Mutating an antibody Fv against a Knr4/Smi1-like protein

The target is a Knr4/Smi1-like domain-containing protein from Cardiobacterium.

Target sequence: MNLDTYDLPDSYRAYMATRDPAVDAYYTFRERKRPLKDTRTYCLWSLRTIEEKQPVIRTPYYQDYWAQRQQAKHLRNKTAFAFGHATDGDGILFFHPENHGIWEIAPNDSARLLAATFADFFERAVFDREVDLRNFF

Starting Fv, numbered sequentially along each chain: VH: QVQLVQSGAEVKKPGASVKVSCKASGYGDPDLSLHWVRQAPGQGLEWMGEIKYVDGTTNYNEKFNTRVTMTRDTSTSTVYMELSSLRSEDTAVYYCVLVNRILPGYYRYYWGQGTTVTVSS VL: DIQLTQSPSFLSASVGDRVTITCSASTSVGNLEWYQQKPGKAPKLLIYTTSNLQSGVPSRFSGSGSGTEFTLTISSLQPEDFATYYCHQGYNSRLTFGQGTKLEIK

This is the structural model for those sequences.
Amino acid sequence: MNLDTYDLPDSYRAYMATRDPAVDAYYTFRERKRPLKDTRTYCLWSLRTIEEKQPVIRTPYYQDYWAQRQQAKHLRNKTAFAFGHATDGDGILFFHPENHGIWEIAPNDSARLLAATFADFFERAVFDREVDLRNFF
Amino acid sequence: QVQLVQSGAEVKKPGASVKVSCKASGYGDPDLSLHWVRQAPGQGLEWMGEIKYVDGTTNYNEKFNTRVTMTRDTSTSTVYMELSSLRSEDTAVYYCVLVNRILPGYYRYYWGQGTTVTVSS
Amino acid sequence: DIQLTQSPSFLSASVGDRVTITCSASTSVGNLEWYQQKPGKAPKLLIYTTSNLQSGVPSRFSGSGSGTEFTLTISSLQPEDFATYYCHQGYNSRLTFGQGTKLEIK
């Protein structure tokens, strides 16, 4: 997969350029508007994980799934780019197609803005661990 | 091809414990879970619990919570389900089920061949 | 907890018939699977993600639905389709199964 064909923030491209394409990275993130004890860990997908999961988002079925979410309607008319997931629950991280804001969308929850830019999101993220996909099954 | 191979059939007496293994191969996504589902003779399918493969986190059906333990050994790609204090009602076929949560609303499921556990006096 | 209720629980039909089995969820679910189980065998996946045909499954099987109502259709029943059919969902981290539909071929 060539990320150059997608409309992505420069800070994310720079981040991905430093990453092993088969290694997922996990980060703990604290939302500014939530109590300090409300932290969540997110997996930022390696290129291999993006190649596996991104095509599913493009299926008609999955596009219809998002179309049923009122807040996610802002994403359904664009090929929103998924780049990670919450390790607790079913949240998926997307770049908003118009402004590159970082959104988390979950099946049983409304979409929410985590950060206005990837640089802001990543600055507030604390590295947790890596998982080398070559070491599994 | 994803494959799940379970340990062989077991015959146990009431009060004993059984430990069933499930070895996985052919898949490399660490964000998966293995579930255990059982089926008593002539009955439907009953979910027992799950273990997340990457960190060993478990979530058990409350019905079994005091008697079931699920563990994993990443060096052998194997998960285990142990059921203690066995009763005759625990006679069933026990299945491991690999769940790949590719995305919310788009999940893939792979089943082991089943392990027959018979509990008799 | 999500509950899945299948209808009918028992069905008798002839070779060549079109057969429809329904599955109703107690609350909206994202997707639903259909399994076939023959006596003494593990469940065999037929349909995943509501409407996707599993590799190696004959095209006479199809699935549809959304929300709380889902169907499995066999367009032209064959003798080898004698089995029990289960619907299943795993949307909420639990695997929930319908009670089963036993299909007999006349």
């Amino acid at each position: 997969m060539n990320l150059d064909t997608y409309d992505l923030p420069d800070s994310y491209r720079a981040y991905m350029a430093t990453r092993d394409p088969a290694v997922d990275a996990y980060y703990t993130f604290r939302e500014r508007k939530r109590p300090l004890k409300d932290t969540r860990t997110y997996c930022l997908w390696s290129l291999r994980t993006i190649e596996e999961k991104q095509p599913v988002i493009r299926t008609p079925y999955y596009q219809d799934y998002w179309a049923q979410r009122q807040q996610a309607k802002h994403l359904r008319n664009k090929t929103a780019f998924a780049f990670g997931h919450a390790t607790d629950g079913d949240g998926i991280l997307f770049f908003h197609p118009e402004n590159h804001g970082i959104w988390e969308i979950a099946p049983n929850d409304s979409a929410r803005l985590l950060a206005a830019t990837f640089a802001d999101f990543f600055e507030r993220a604390v590295f947790d661990r890596e998982v080398d996909l070559r070491n599994f099954f | 091809q994803v494959q799940l191979v379970q340990s062989g059939a077991e015959v146990k007496k009431p009060g004993a414990s059984v430990k069933v293994s499930c070895k996985a191969s052919g898949y490399g996504d660490p964000d998966l879970s293995l579930h255990w589902v059982r089926q008593a003779p002539g009955q439907g399918l009953e979910w027992m619990g799950e273990i997340k493969y990457v960190d060993g986190t478990t979530n058990y059906n409350e019905k079994f919570n005091t008697r079931v333990t699920m563990t994993r050994d990443t060096s052998t790609s194997t998960v285990y389900m142990e059921l203690s204090s066995l009763r005759s009602e625990d006679t069933a076929v026990y299945y491991c089920v690999l769940v790949n949560r590719i995305l919310p609303g788009y999940y893939r499921y792979y089943w082991g061949q089943g392990t027959t556990v018979t509990v008799s006096s | 907890d999500i509950q899945l209720t299948q209808s009918p629980s028992f069905l008798s039909a002839s070779v060549g018939d079109r057969v429809t089995i329904t599955c109703s969820a107690s609350t909206s679910v994202g997707n639903l699977e259909w399994y076939q189980q023959k006596p003494g065998k593990a469940p065999k996946l037929l349909i995943y993600t509501t409407s996707n045909l599993q590799s190696g499954v004959p095209s006479r099987f199809s699935g549809s639905g959304s929300g709380t109502e889902f169907t499995l259709t066999i367009s032209s029943l064959q003798p080898e389709d004698f089995a029990t059919y289960y619907c299943h969902q795993g949307y909420n981290s639990r695997l929930t199964f319908g009670q089963g539909t036993k299909l007999e071929i006349k």

All structures and effects on binding here come from computational prediction, not measurement.

Round 1 is heavy-chain G28N, at a CDR-H1 glycine that lightly brushes the target's R48, L133, F136 and F137. The mutation is predicted to worsen binding. The variant has no reliable pose, but a plausible reason is that the loop needs glycine's small size or backbone freedom here.

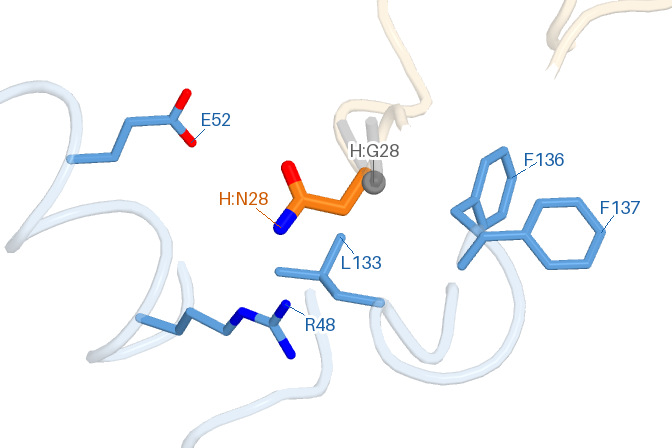
Heavy-chain G28N near target R48, E52, L133, F136 and F137, with the old side chain gray, the new one orange and target residues blue. Here and below, any dashes link polar atoms that lie close in one sampled model; the discussion ignores those that don't recur across predictions.

Round 2 tries heavy-chain I102T in CDR-H3. The isoleucine packs against target K53 and V56, and its backbone hydrogen bonds to K53. The modelled hold on the target comes out looser than in the starting design. The complex cannot be placed with confidence, though a smaller, more polar threonine probably covers that helical surface less well.

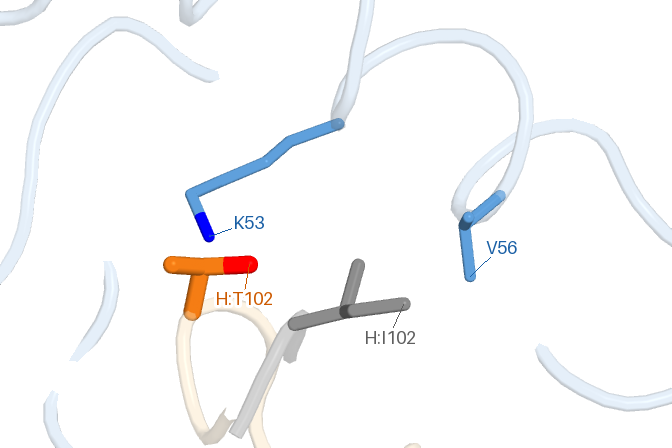
Heavy-chain I102T laid onto the earlier design's pose, with target K53 and V56.

Round 3, heavy-chain G28D, returns to the glycine that skims target R48, L133, F136 and F137. Predicted affinity is compromised, and there is no dependable structure to inspect. Aspartate might have paired with R48, but its similarity in outcome to asparagine suggests that losing glycine matters more than charge.

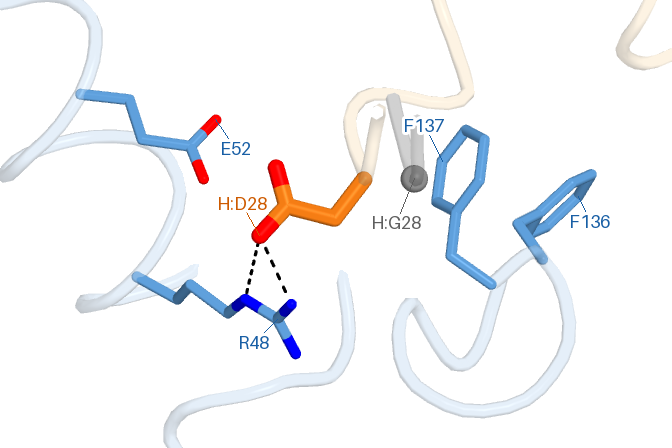
Heavy-chain G28D with target R48, E52, F136 and F137.

For round 4, consider heavy-chain D29S. This aspartate forms a salt bridge with target K53 but also sits close to the negative E52. The mutation is predicted to improve binding and is kept. Serine only grazes target L133 and F136, while heavy-chain D31 picks up the K53 salt bridge and heavy-chain P30 stops packing on F136. The gain likely comes from removing a repulsion while a neighbour takes over the attraction.

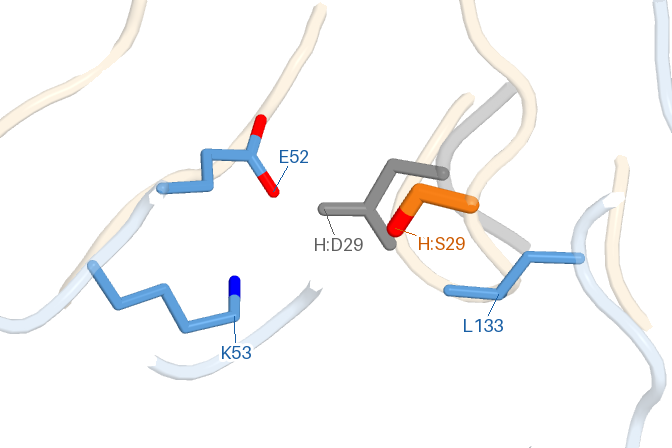
Heavy-chain D29S with target E52, K53 and L133.

Round 5 puts heavy-chain I102R where isoleucine rests on target K53 and V56. The computed grip is far looser than in the best design so far. No trustworthy pose emerges. As with threonine, nonpolar packing is presumably lost, and a positive charge beside K53 may add to the cost.

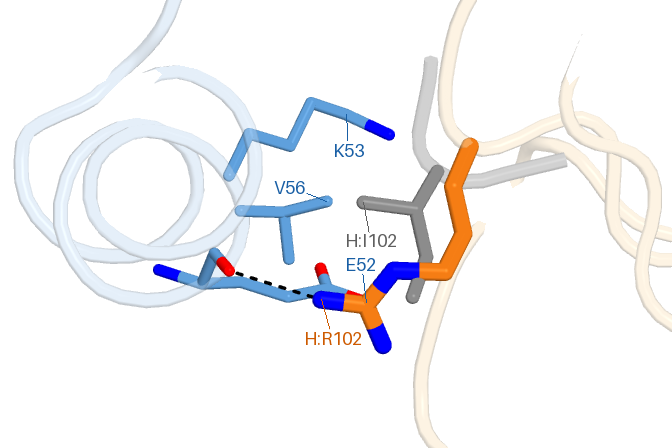
Heavy-chain I102R with target E52, K53 and V56.

Round 6 is heavy-chain P104H. The proline lies against target D90, I92 and P107, with a backbone hydrogen bond to Y62. Expected affinity drops. The new contacts are uncertain, but histidine is bulkier and lacks proline's backbone constraint, so it could disturb both the fit and the shape of CDR-H3.

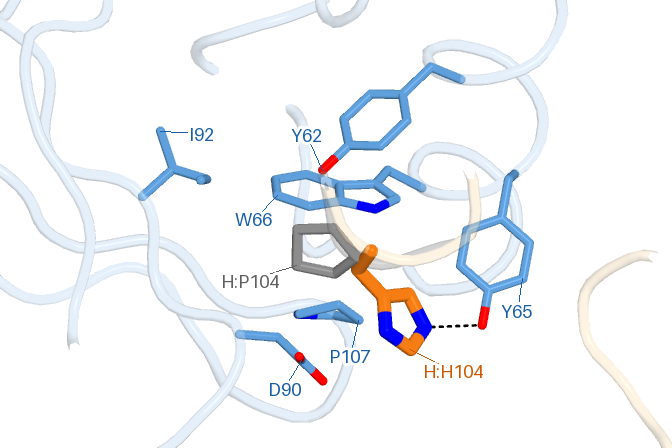
Heavy-chain P104H with target Y62, Y65, W66, D90, I92 and P107.

Round 7 combines heavy-chain G26E/L32S. The glycine has no consistent target contact, while the leucine packs against target F137. The pair is predicted to worsen binding greatly and leaves the pose unresolved. Stripping hydrophobic cover from F137 is a reasonable suspect, but the glutamate could also contribute, and neither mutation is tested alone.

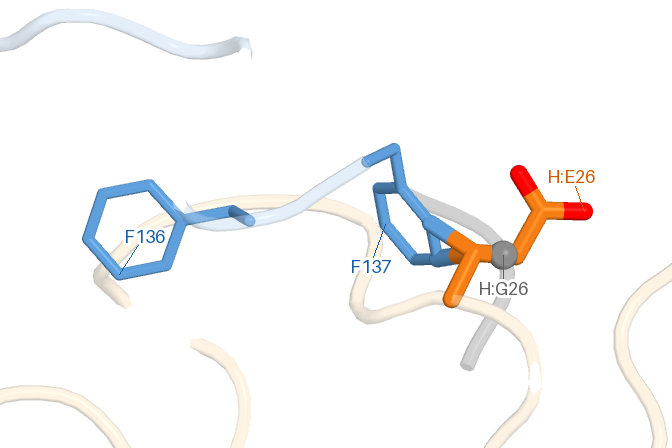
Heavy-chain G26E with target F136 and F137.

Round 8 is heavy-chain Y27D/I102D. The tyrosine packs on target R48 and L133 and hydrogen bonds to E52, while the isoleucine sits on K53 and V56. Together the mutations loosen the predicted hold. With no clear pose, the blame cannot be divided. Both trade packing surface for a short acid, and both lie near the target's acidic E52.

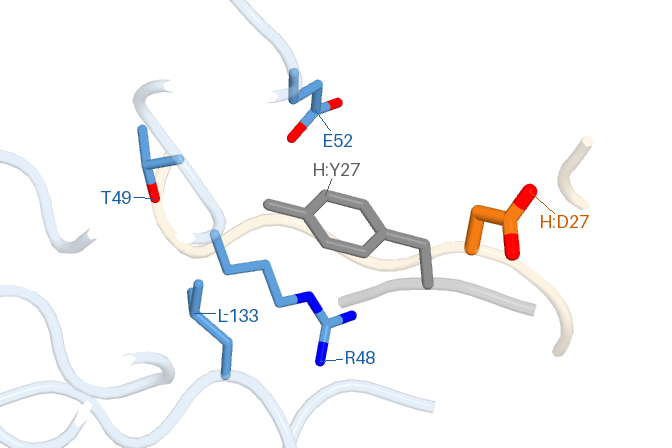
Heavy-chain Y27D with target R48, T49, E52 and L133.

Round 9 pairs heavy-chain Y53F/N100G. The CDR-H2 tyrosine leans on target F136, and the CDR-H3 asparagine hydrogen bonds to target E52. Computed affinity is badly compromised, with no settled binding arrangement. Glycine gives up that side chain and may make the loop floppier, while phenylalanine keeps the ring but drops a hydroxyl. Either change could matter.

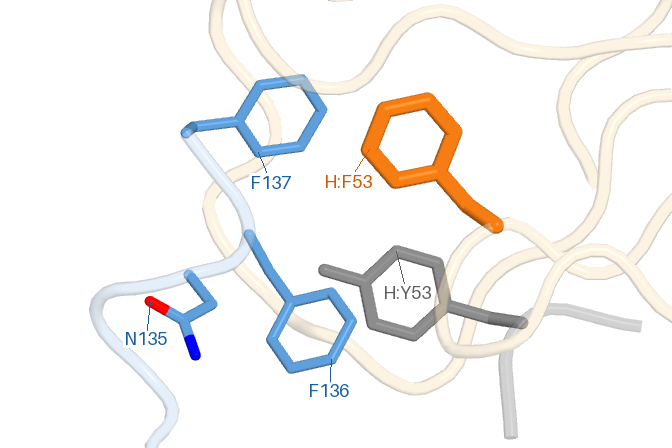
Heavy-chain Y53F with target N135, F136 and F137.

In round 10, take heavy-chain P30A, at a proline packed against target L133. Binding is predicted to improve, so it joins D29S. Alanine packs on target V131 instead. Heavy-chain I102 shifts its packing from target V56 to E52, and heavy-chain D31 loses its salt bridge with K53. Releasing the proline may let CDR-H1 settle better, although this mix of gains and losses does not clearly explain the result.

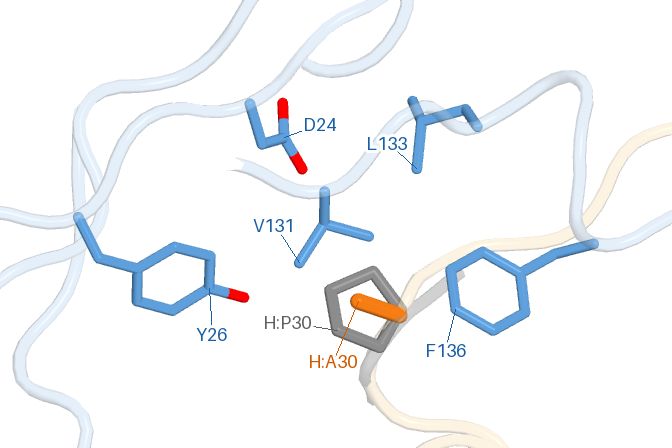
Heavy-chain P30A with target D24, Y26, V131, L133 and F136.

Round 11 tests heavy-chain G26Y, where the glycine now just brushes target F136 and F137. The modelled hold stays about as it was, and the mutation is not kept. The tyrosine does hydrogen bond to target E52, but such a bond may gain little over the ones both groups could make with water.

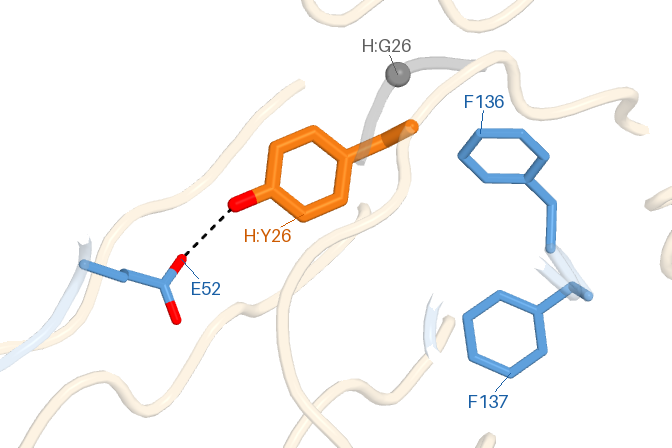
Heavy-chain G26Y with target E52, F136 and F137.

Round 12 is heavy-chain L103R, at a leucine nestled among target W45, K53, V56, I57 and Y62. Predicted affinity falls sharply. No pose is convincing, but the chemistry offers an explanation: this pocket is mostly hydrophobic and its one charged member is positive, a poor setting for arginine.

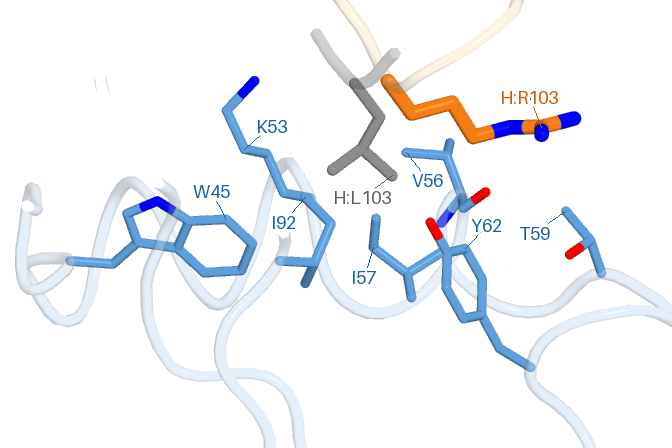
Heavy-chain L103R with target W45, K53, V56, I57, T59, Y62 and I92.

For round 13, consider heavy-chain G26L, again at the glycine grazing target F136 and F137. It is expected to leave binding about the same and is set aside. Leucine packs on F136, and heavy-chain framework residues R72 and V79 gain contact with F137. As with tyrosine, added contacts bring no clear benefit, suggesting that this position has room to spare but little to offer.

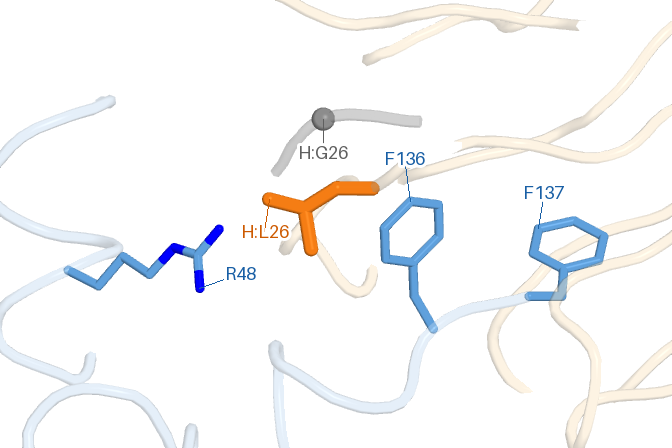
Heavy-chain G26L with target R48, F136 and F137.

Round 14 tries heavy-chain Y27R. By now the tyrosine makes only glancing contact with target R48 and F137. The computed hold is tighter than in the best design so far, and the mutation is carried forward. Arginine forms a salt bridge with target E51 and packs against R48. Arginines can stack despite their like charges, and the salt bridge probably outweighs the repulsion.

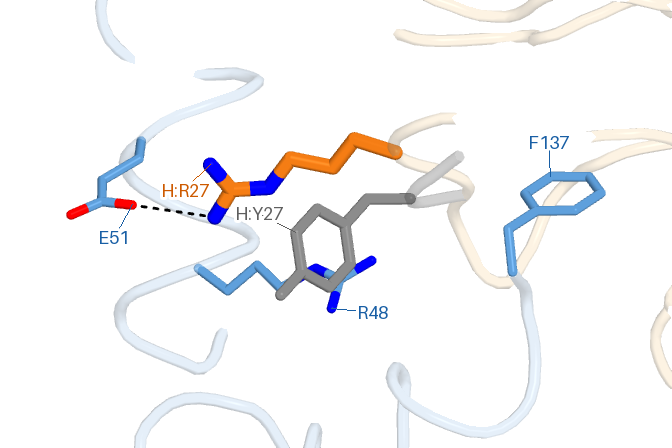
Heavy-chain Y27R with target R48, E51 and F137.

Round 15 is heavy-chain A30I/L32I. The alanine only skims target V131, L133 and F136, and the leucine packs on F137. Predicted affinity improves, and both mutations stay. Heavy-chain I30 packs against V131 and F136, I32 keeps the F137 contact, and heavy-chain L103 loses its packing on target W45. Fuller coverage of the hydrophobic patch is a likely explanation, though neither mutation can be credited separately.

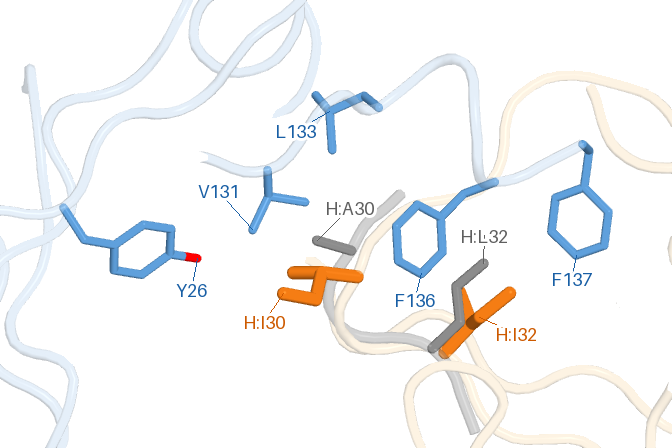
Heavy-chain A30I/L32I with target Y26, V131, L133, F136 and F137.

In round 16, take heavy-chain R27Y, which restores tyrosine where arginine packs on target R48 and pairs with E51. Binding is predicted to become much worse. Tyrosine hydrogen bonds to target E52, but the salt bridge goes, as does the backbone-to-backbone hydrogen bond between heavy-chain G28 and target F136. The arginine therefore seems to help position the loop, perhaps more so with the two new isoleucines in place.

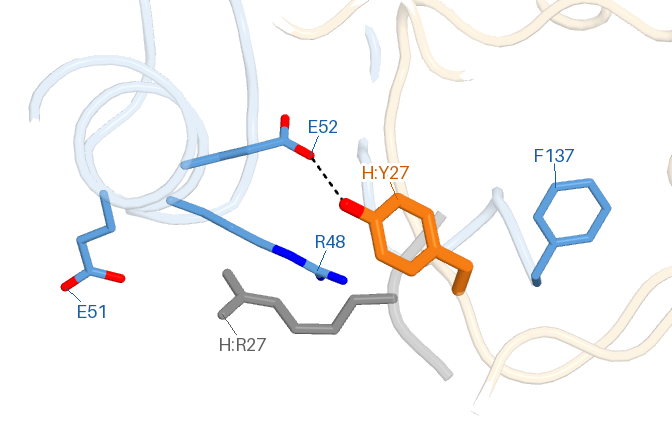
Heavy-chain R27Y with target R48, E51, E52 and F137.

The best design overall is the one from round 15, carrying heavy-chain Y27R/D29S/P30I/L32I and an unchanged light chain. It is predicted to bind far better than the start, with a confidently modelled interface.

Final sequence: VH: QVQLVQSGAEVKKPGASVKVSCKASGRGSIDISLHWVRQAPGQGLEWMGEIKYVDGTTNYNEKFNTRVTMTRDTSTSTVYMELSSLRSEDTAVYYCVLVNRILPGYYRYYWGQGTTVTVSS VL: DIQLTQSPSFLSASVGDRVTITCSASTSVGNLEWYQQKPGKAPKLLIYTTSNLQSGVPSRFSGSGSGTEFTLTISSLQPEDFATYYCHQGYNSRLTFGQGTKLEIK

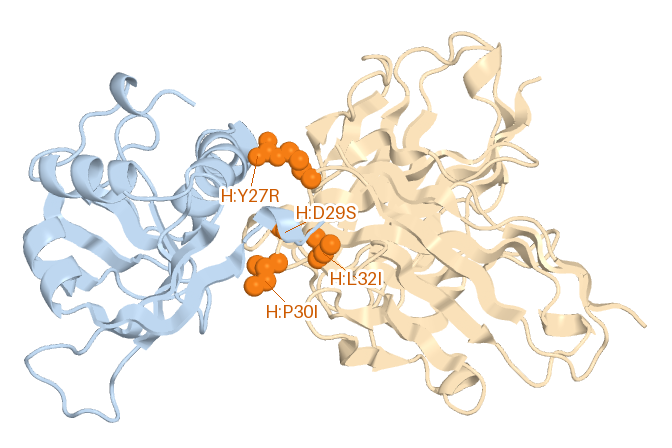
The whole final complex, with the target pale blue, the binder pale orange and side chains that differ from the start as orange spheres.

For this target, the predictions favor hydrophobic cover over V131 and the terminal F136 and F137, supplied by heavy-chain I30 and I32 with help from Y53, V54 and L98. Beside that patch they favor arginine at heavy-chain 27 to reach target E51, a neutral serine at 29, and glycine at 28, whose backbone bonds to target R48 and F136 in the final model. Heavy-chain 26 accepts tyrosine or leucine without clear gain.

On the target's helical face around K53, V56, I57 and Y62, the predictions favor keeping nonpolar heavy-chain I102, L103 and P104. Heavy-chain N100, which bonds to target E52, is also worth retaining, though it is only tested alongside Y53F. The changes to avoid are polar or charged replacements at heavy-chain 102 to 104, especially arginine at 102 or 103, an acid at 29, and giving up the glycine at 28.